# Side-chain replacements in a minibinder against a Solirubrobacter MarR regulator

A tyrosine stands out among the mostly small and aliphatic residues of this helical site on a DNA-binding MarR family transcriptional regulator from Solirubrobacter. Nothing here has been assayed: all structures and effects on binding are computed predictions.

Target sequence: MLPRGAFARPALLLVKLGNDIAARAEDPLAEIGLSGRQYMVLAVLSADTPPSQQELAGLCGLLPAQVVLAVDELERRGLVARQRSEADRRRSVVTLTDDGAEVLARADTLGERLVADLEPEVRQAAVAALGDG

Starting minibinder, 75 residues: MSDKAVTFMLLFFMFMGGRKAVKTFARYMKKKGQILDDITKNLLHAFGEVLSDDDQKEFNKAVDKNDFDTMIKTL

This is the structural model for those sequences.
């Protein structure tokens, strides 16, 4: 959590840019059936050894309840699966399905376009981080 | 992954999940062997301002070198 007013102009621009990206991503993500939290869950699952649902909350930086809701909906749609760990069969983990990976690839493509559309704002935040350097 | 997809993921992780999610982002980039472009590096430098002065300096150097292990350590 970032304290209000404690950061230089680069941190303020970063917050604004993140908010703008999240707001602009809402409708395109919804068209492919994803919320932002669901996108984060899919992205983390593609990158990591299958975690437990509790570990997934920590990896995403989300509250456990937010992860439960996201995983429940993603599982209902066949995009993730709860399975027993291959390394420890008493441990339950969340895995990305083939359908989930396909949906994530579509989300990556829309993300590329959103960044391209906001390139002036992205460049402004990046220049501000250099501090006029 | 393309540079713009990396930028999108970073911004989304920062906004939605904060420091813990940025740590996970760094692990993901390490696993993929990703080389960060200048825009992504500069956005990470802006994020580094949430760290202590000493950790920020170490984090910023690690970002510049694509040293994901040190990035993860400082986060």
């Amino acid at each position: 959590m970032l304290p209000r007013g404690a950061f230089a102009r680069p941190a303020l621009l970063l917050v604004k840019l993140g908010n703008d990206i999240a707001a602009r991503a809402e409708d395109p993500l919804a068209e492919i059936g994803l919320s932002g939290r669901q996108y984060m869950v899919l992205a983390v699952l593609s990158a990591d050894t299958p975690p437990s649902q509790q570990e997934l909350a920590g990896l995403c930086g989300l509250l456990p309840a937010q992860v439960v809701l996201a995983v429940d909906e993603l599982e209902r749609r066949g995009l993730v699966a709860r399975q027993r760990s291959e390394a420890d069969r008493r441990r339950s983990v969340v895995t990305l399905t083939d359908d989930g990976a396909e949906v994530l690839a579509r989300a990556d493509t829309l993300g590329e376009r959103l960044v391209a559309d906001l390139e002036p704002e992205v460049r402004q935040a990046a220049v501000a981080a250099l501090g006029d350097g | 992954m393309s540079d713009k997809a990396v930028t999108f993921m970073l911004l989304f992780f920062m906004f939605m999940g904060g420091r813990k999610a940025v740590k996970t982002f760094a692990r993901y980039m390490k696993k993929k062997g990703q080389i960060l472009d200048d825009i992504t590096k500069n956005l990470l430098h802006a994020f580094g301002e949430v760290l202590s002065d000493d950790d920020q300096k170490e984090f910023n150097k690690a970002v510049d070198k694509n040293d994901f292990d040190t990035m993860i350590k400082t986060l």

Binder helix 1 lays its hydrophobic side chains around target Y39 and M40. Helix 2 reaches target A47 and L59, and helix 3 lies against target P10, L14 and A126. Each variant is made from and compared with the parent sequence, meaning the best design up to that point. Replacements always refer to the binder.

## The N-terminal end and helix 3

F8L/N42W seems to diminish predicted affinity greatly. In the parent sequence, F8 sits among target I21, A25, Y39, G111 and V115, while N42 rests on target A126 and L130. Leucine may underfill the first site and tryptophan may crowd the second, but the variant has no reliable modelled pose and the two effects cannot be separated.

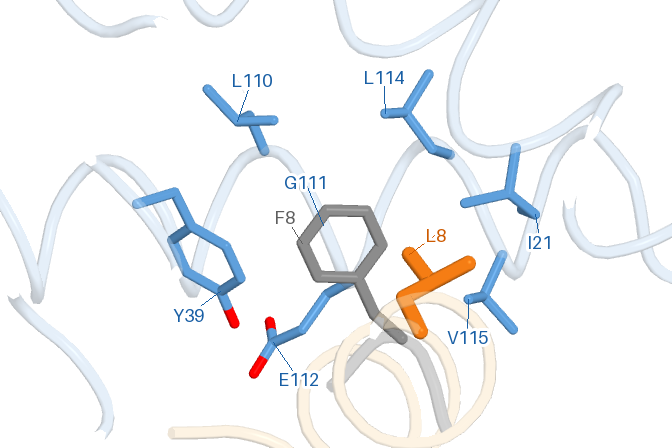
F8L is overlaid on the parent pose, with the old side chain in gray, the new one in orange and target residues, including I21, Y39 and V115, in blue. Each close-up shows one of several predicted models, with close polar atoms joined by dashes; some don't hold up in repeat predictions, and the text doesn't count them.

Following S2A, computed binding to the target is sharply reduced. Binder S2, in the loop before helix 1, hydrogen-bonds to target E112. Alanine lacks the necessary hydroxyl, and the variant cannot be placed with confidence, which suggests that this bond helps secure the end of the helix.

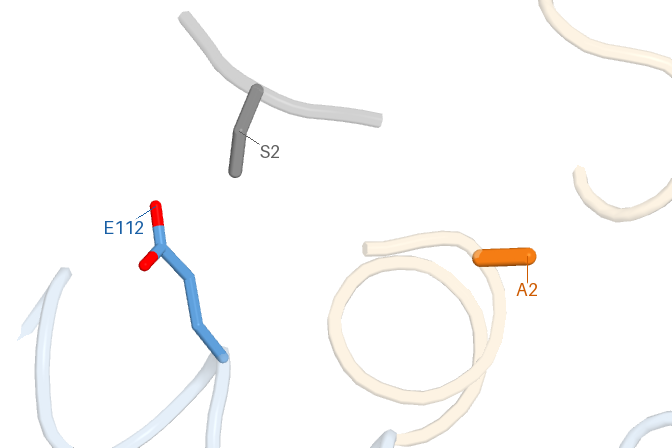
S2A is overlaid on the parent pose beside target E112.

V50F appears to improve modelled binding to the target. Valine at this helix 3 position makes no persistent contact, whereas phenylalanine reaches target A11. The neighbouring binder E49 also gains packing against that alanine and a hydrogen bond to its backbone, so the larger side chain plausibly extends the interface. V50F is carried forward.

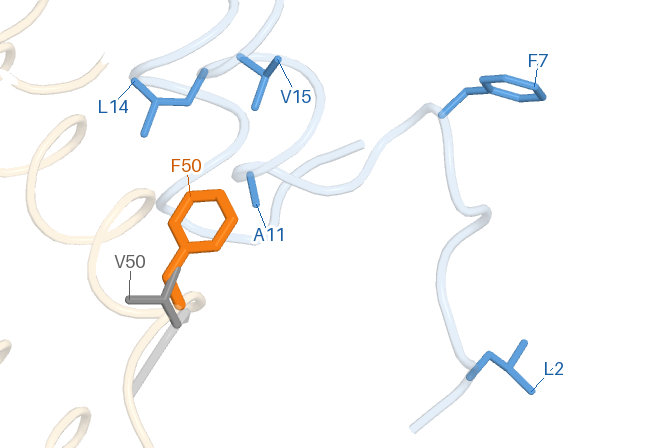
V50F is shown with target L2, F7, A11, L14 and V15.

## Helix 2 and the aromatic face of helix 1

Y28I seems to enhance predicted affinity. Both side chains lie against target A47 from helix 2. The only other change brings binder E49 near the like-charged target D132, which would ordinarily be unfavorable, so the contacts do not explain the gain. Y28I joins V50F in the parent sequence.

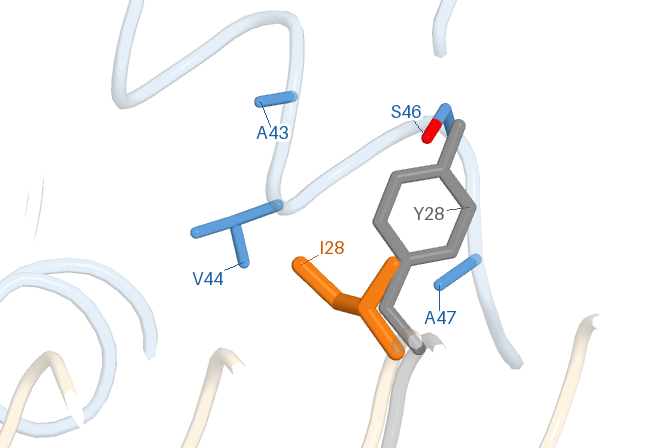
Y28I is shown with target A43, V44, S46 and A47.

Following F15Y, expected binding is essentially unaltered. The ring still covers target G18, N19 and A22, and tyrosine adds a hydrogen bond to N19. That bond may only repay the cost of taking polar groups out of water. The parent sequence keeps F15.

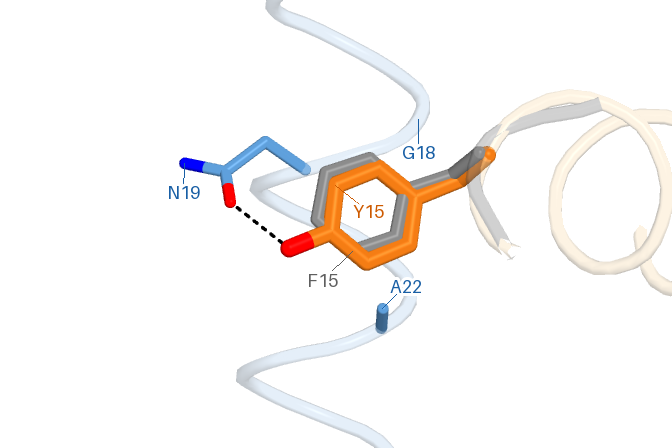
F15Y is shown with target G18, N19 and A22.

F13E/F47L appears to impair modelled binding severely. Binder F13 normally contacts target M40, A43 and V44, and binder F47 touches target L14; the variant adopts no dependable pose. A carboxylate is probably costly on such a nonpolar patch, although the smaller side chain at position 47 may contribute.

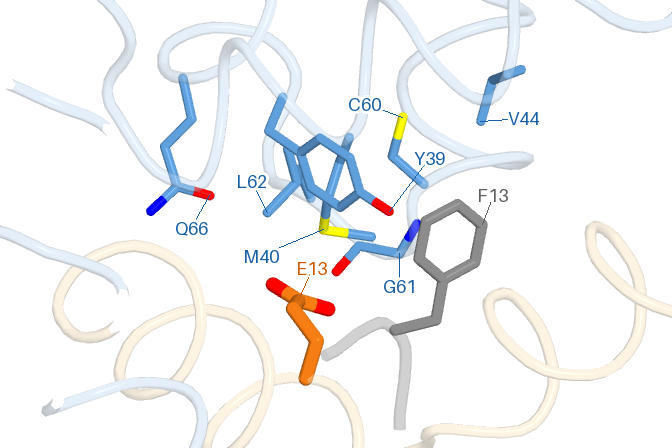
F13E is overlaid on the parent pose near target Y39, M40, V44 and L62.

F13Y alone seems to diminish predicted affinity. Tyrosine stays against target M40 and A43 and hydrogen-bonds to the M40 backbone, but it loses contact with target V44. The new bond apparently does not compensate for a poorer fit to this hydrophobic surface.

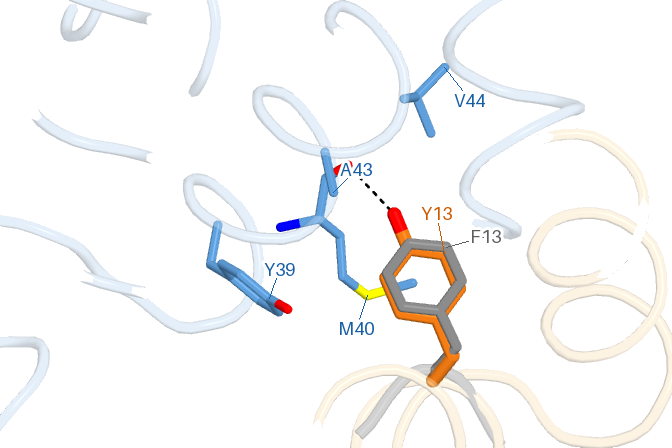
F13Y is shown with target Y39, M40, A43 and V44.

## Along helix 1 and the edge of helix 2

Following K4Y/L11H, computed binding is greatly reduced. In the parent sequence, K4 lies along target E112, V115 and A116, and L11 meets target L17 and I21. The variant, which has no credible pose, removes a positive charge near a glutamate and puts a polar ring on aliphatic residues. Either change could be responsible.

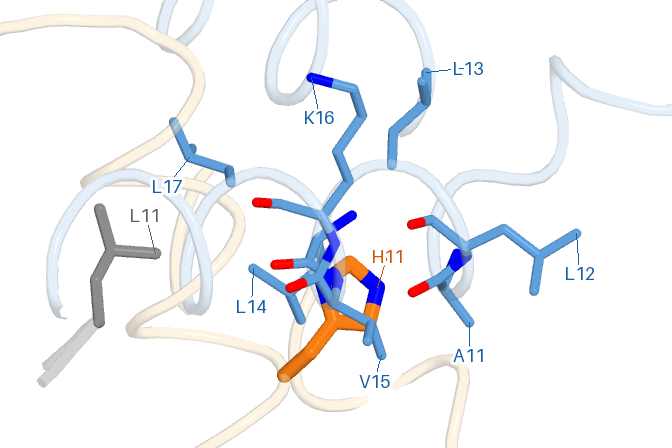
L11H is overlaid on the parent pose near target L14, V15 and L17.

T7F/M14L appears to impair predicted binding. Binder F7 keeps the threonine's contact with target V115 and adds V122, but leucine at binder position 14 loses the methionine's hold on target L14. Other contacts shift as well: binder K4 gains a salt bridge with target E119, while binder L11 and F15 lose target L17 and A22, respectively. Helix 1 may be settling into a less favorable position despite its new contacts.

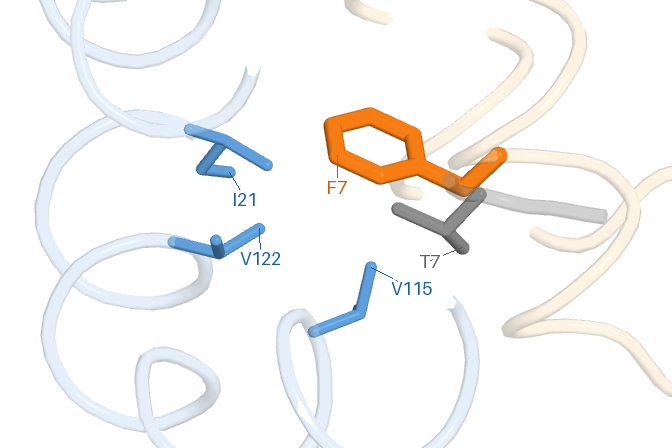
T7F is shown with target I21, V115 and V122.

K32N seems to leave modelled affinity about the same. The lysine only grazes target S46, and asparagine makes no lasting contact. Binder K31 gains target D48 as binder I28 loses target A47, consistent with an adaptable edge of the interface. The replacement is not retained.

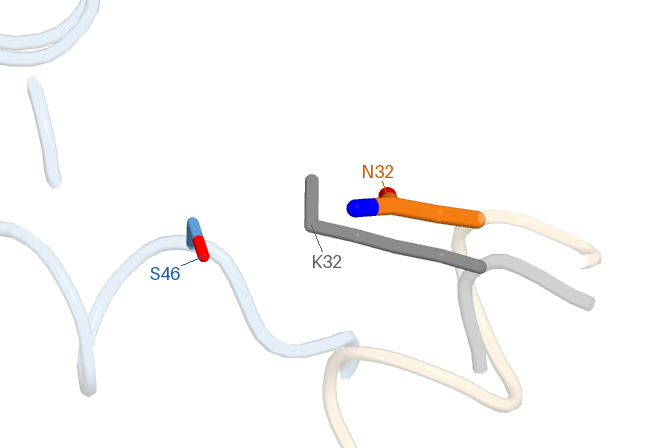
K32N is shown with target S46.

Following L11Y/K32Y, expected binding is much reduced, and no trustworthy pose emerges. Tyrosine may be too bulky or polar for the place binder L11 occupies against target L17 and I21. Position 32 accepts asparagine, but that does not show that it accepts tyrosine, so the cause remains unassigned.

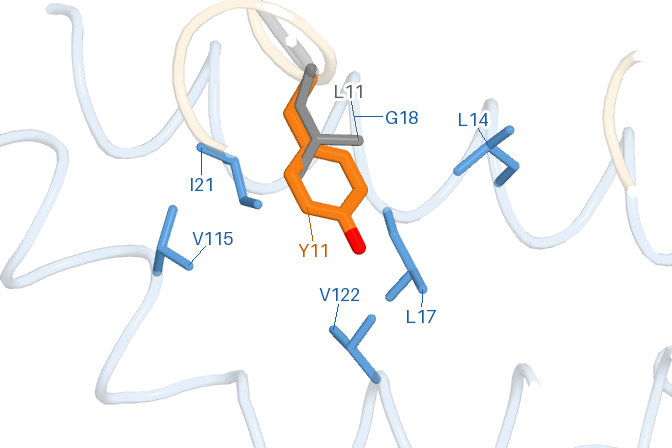
L11Y is shown with target L14, L17, G18, I21, V115 and V122.

## The surface from target G18 to G61

F13V appears to impair computed binding severely. Valine keeps target M40 but no longer reaches A43 or V44. Binder T24 also loses target V44, binder F47 loses target L14, and binder K20 moves from target G61 to G58. Taken with the other replacements at position 13, this suggests a need for both the reach and the nonpolar character of phenylalanine.

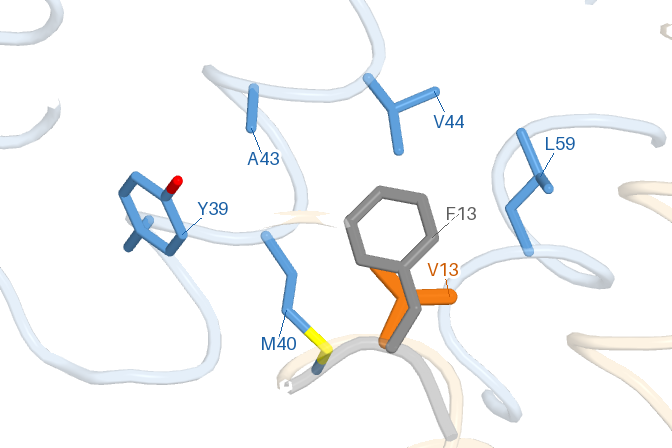
F13V is shown with target Y39, M40, A43, V44 and L59.

M14V/T24S seems to enhance predicted affinity. Valine preserves the contact with target L14. Serine gives up the threonine's packing against target V44 and L59 but keeps the hydrogen bond to the L59 backbone. Binder I28 shifts from target A47 to A43, and binder K31 gains target D48. The smaller side chains may let helix 2 seat better, although neither can be credited alone. Both enter the parent sequence.

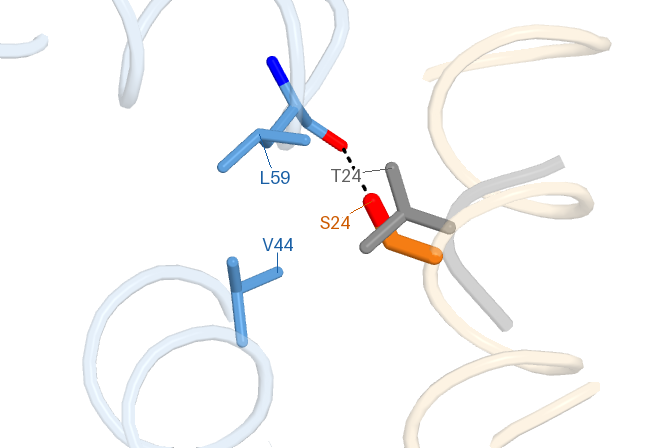
T24S is shown with target V44 and L59.

Following M16F/I28S, modelled binding is sharply reduced. In the parent sequence, M16 rests against target M40 and I28 against target A43; the variant cannot be positioned reliably. A rigid ring may fit poorly where flexible methionine lies, serine may offer too little nonpolar surface, or both.

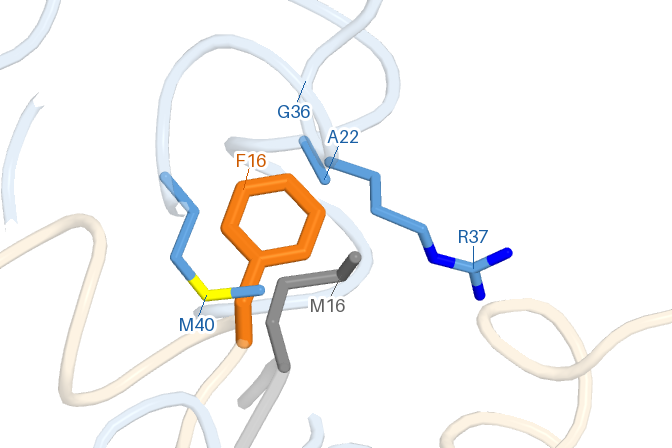
M16F is shown with target A22, G36, R37 and M40.

F12W/A46K appears to impair predicted binding greatly. Binder F12 is enclosed by target A22, A25, L29, G36, Y39 and M40, and binder A46 sits against target P10 and L14. Both replacements add bulk, and lysine also brings charge to a nonpolar spot. Crowding is a reasonable inference, but there is no dependable pose to locate it.

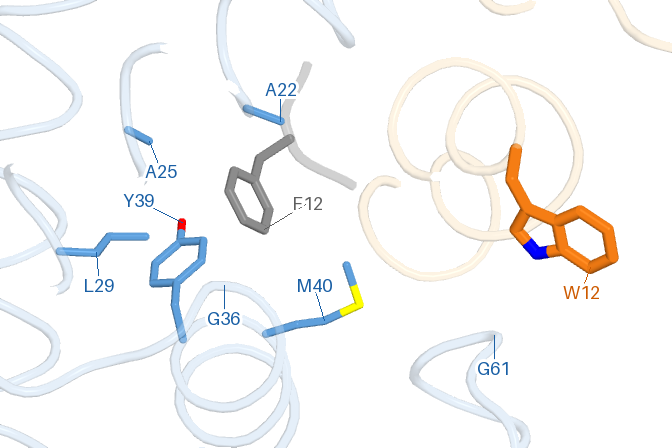
F12W is overlaid on the parent pose among target A22, A25, L29, Y39 and M40.

F15T seems to leave computed affinity roughly intact. Threonine covers target G18, N19 and A22, as the ring does, and adds a hydrogen bond to the G18 backbone. Since phenylalanine, tyrosine and threonine fare alike, this patch probably does not require an aromatic partner. F15 stays in the parent sequence.

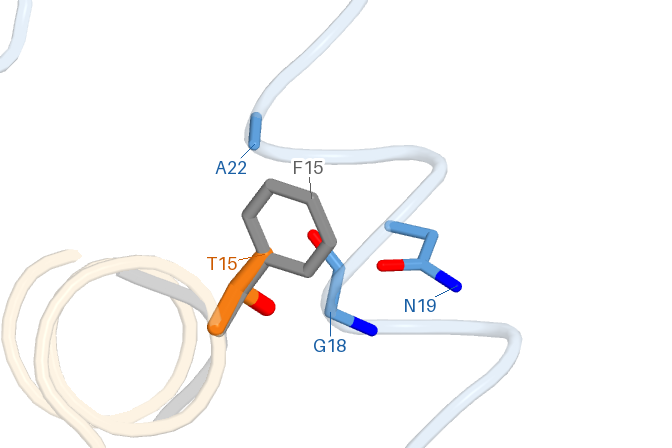
F15T is shown with target G18, N19 and A22.

Following G17N, expected binding is greatly reduced. Binder G17 only brushes target M40, C60 and G61. Asparagine presses against target G61, while binder S2 and A5 gain packing with target E112. These added contacts do not account for the loss, although a side chain here may hinder the close approach that glycine allows. G17 is kept.

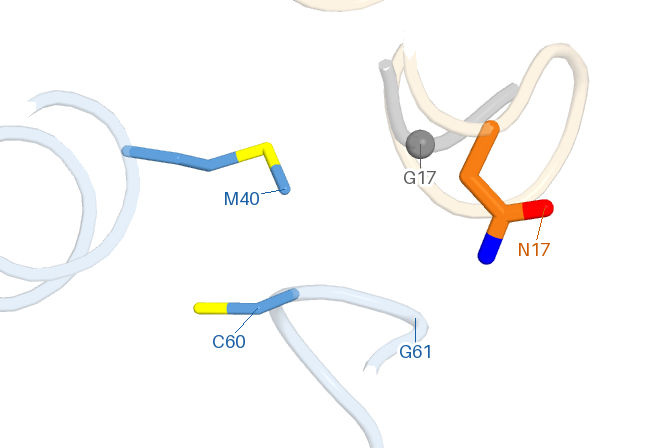
G17N is shown with target M40, C60 and G61.

## The interface as a whole

The best design overall is M14V/T24S/Y28I/V50F. It is predicted to bind far better than the starting minibinder, and its interface is modelled with confidence.

Final sequence: MSDKAVTFMLLFFVFMGGRKAVKSFARIMKKKGQILDDITKNLLHAFGEFLSDDDQKEFNKAVDKNDFDTMIKTL

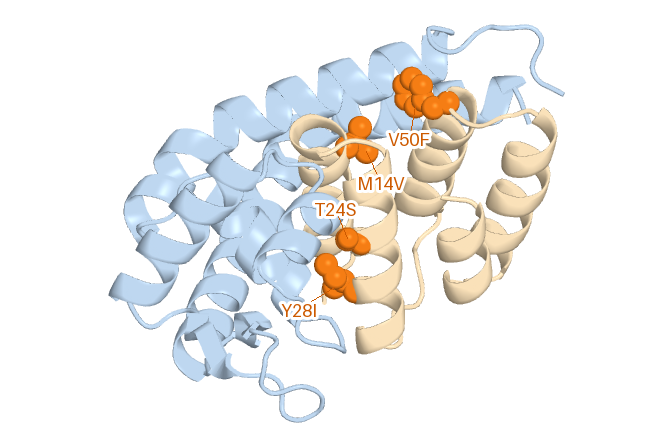
The whole final complex is shown with the target in pale blue, the binder in pale orange and the side chains that differ from the start as orange spheres.

The predictions favor a hydrophobic helix 1 at the centre of the interface, with F8, L11, F12 and F13 covering the surface around target I21, Y39 and M40. Single replacements give the clearest support to phenylalanine at binder position 13, glycine at 17 and a hydrogen-bonding serine at 2. Support for binder K4, F8, L11, F12, M16, N42, A46 and F47 rests on their contacts and on paired replacements, and is less certain.

Around this core, the predictions favor phenylalanine at binder position 50, reaching target A11 and V15, and isoleucine at 28. They also favor valine at 14 together with serine at 24, which maintains the bond to the target L59 backbone. Binder position 15 tolerates tyrosine or threonine, and 32 tolerates asparagine. They disfavor a smaller or more polar residue at 13, asparagine at 17, loss of the hydroxyl at 2 and, more tentatively, extra bulk at 11, 12, 16 or 46. An added hydrogen bond is not enough in itself, as none of those introduced at 13 or 15 improves predicted binding.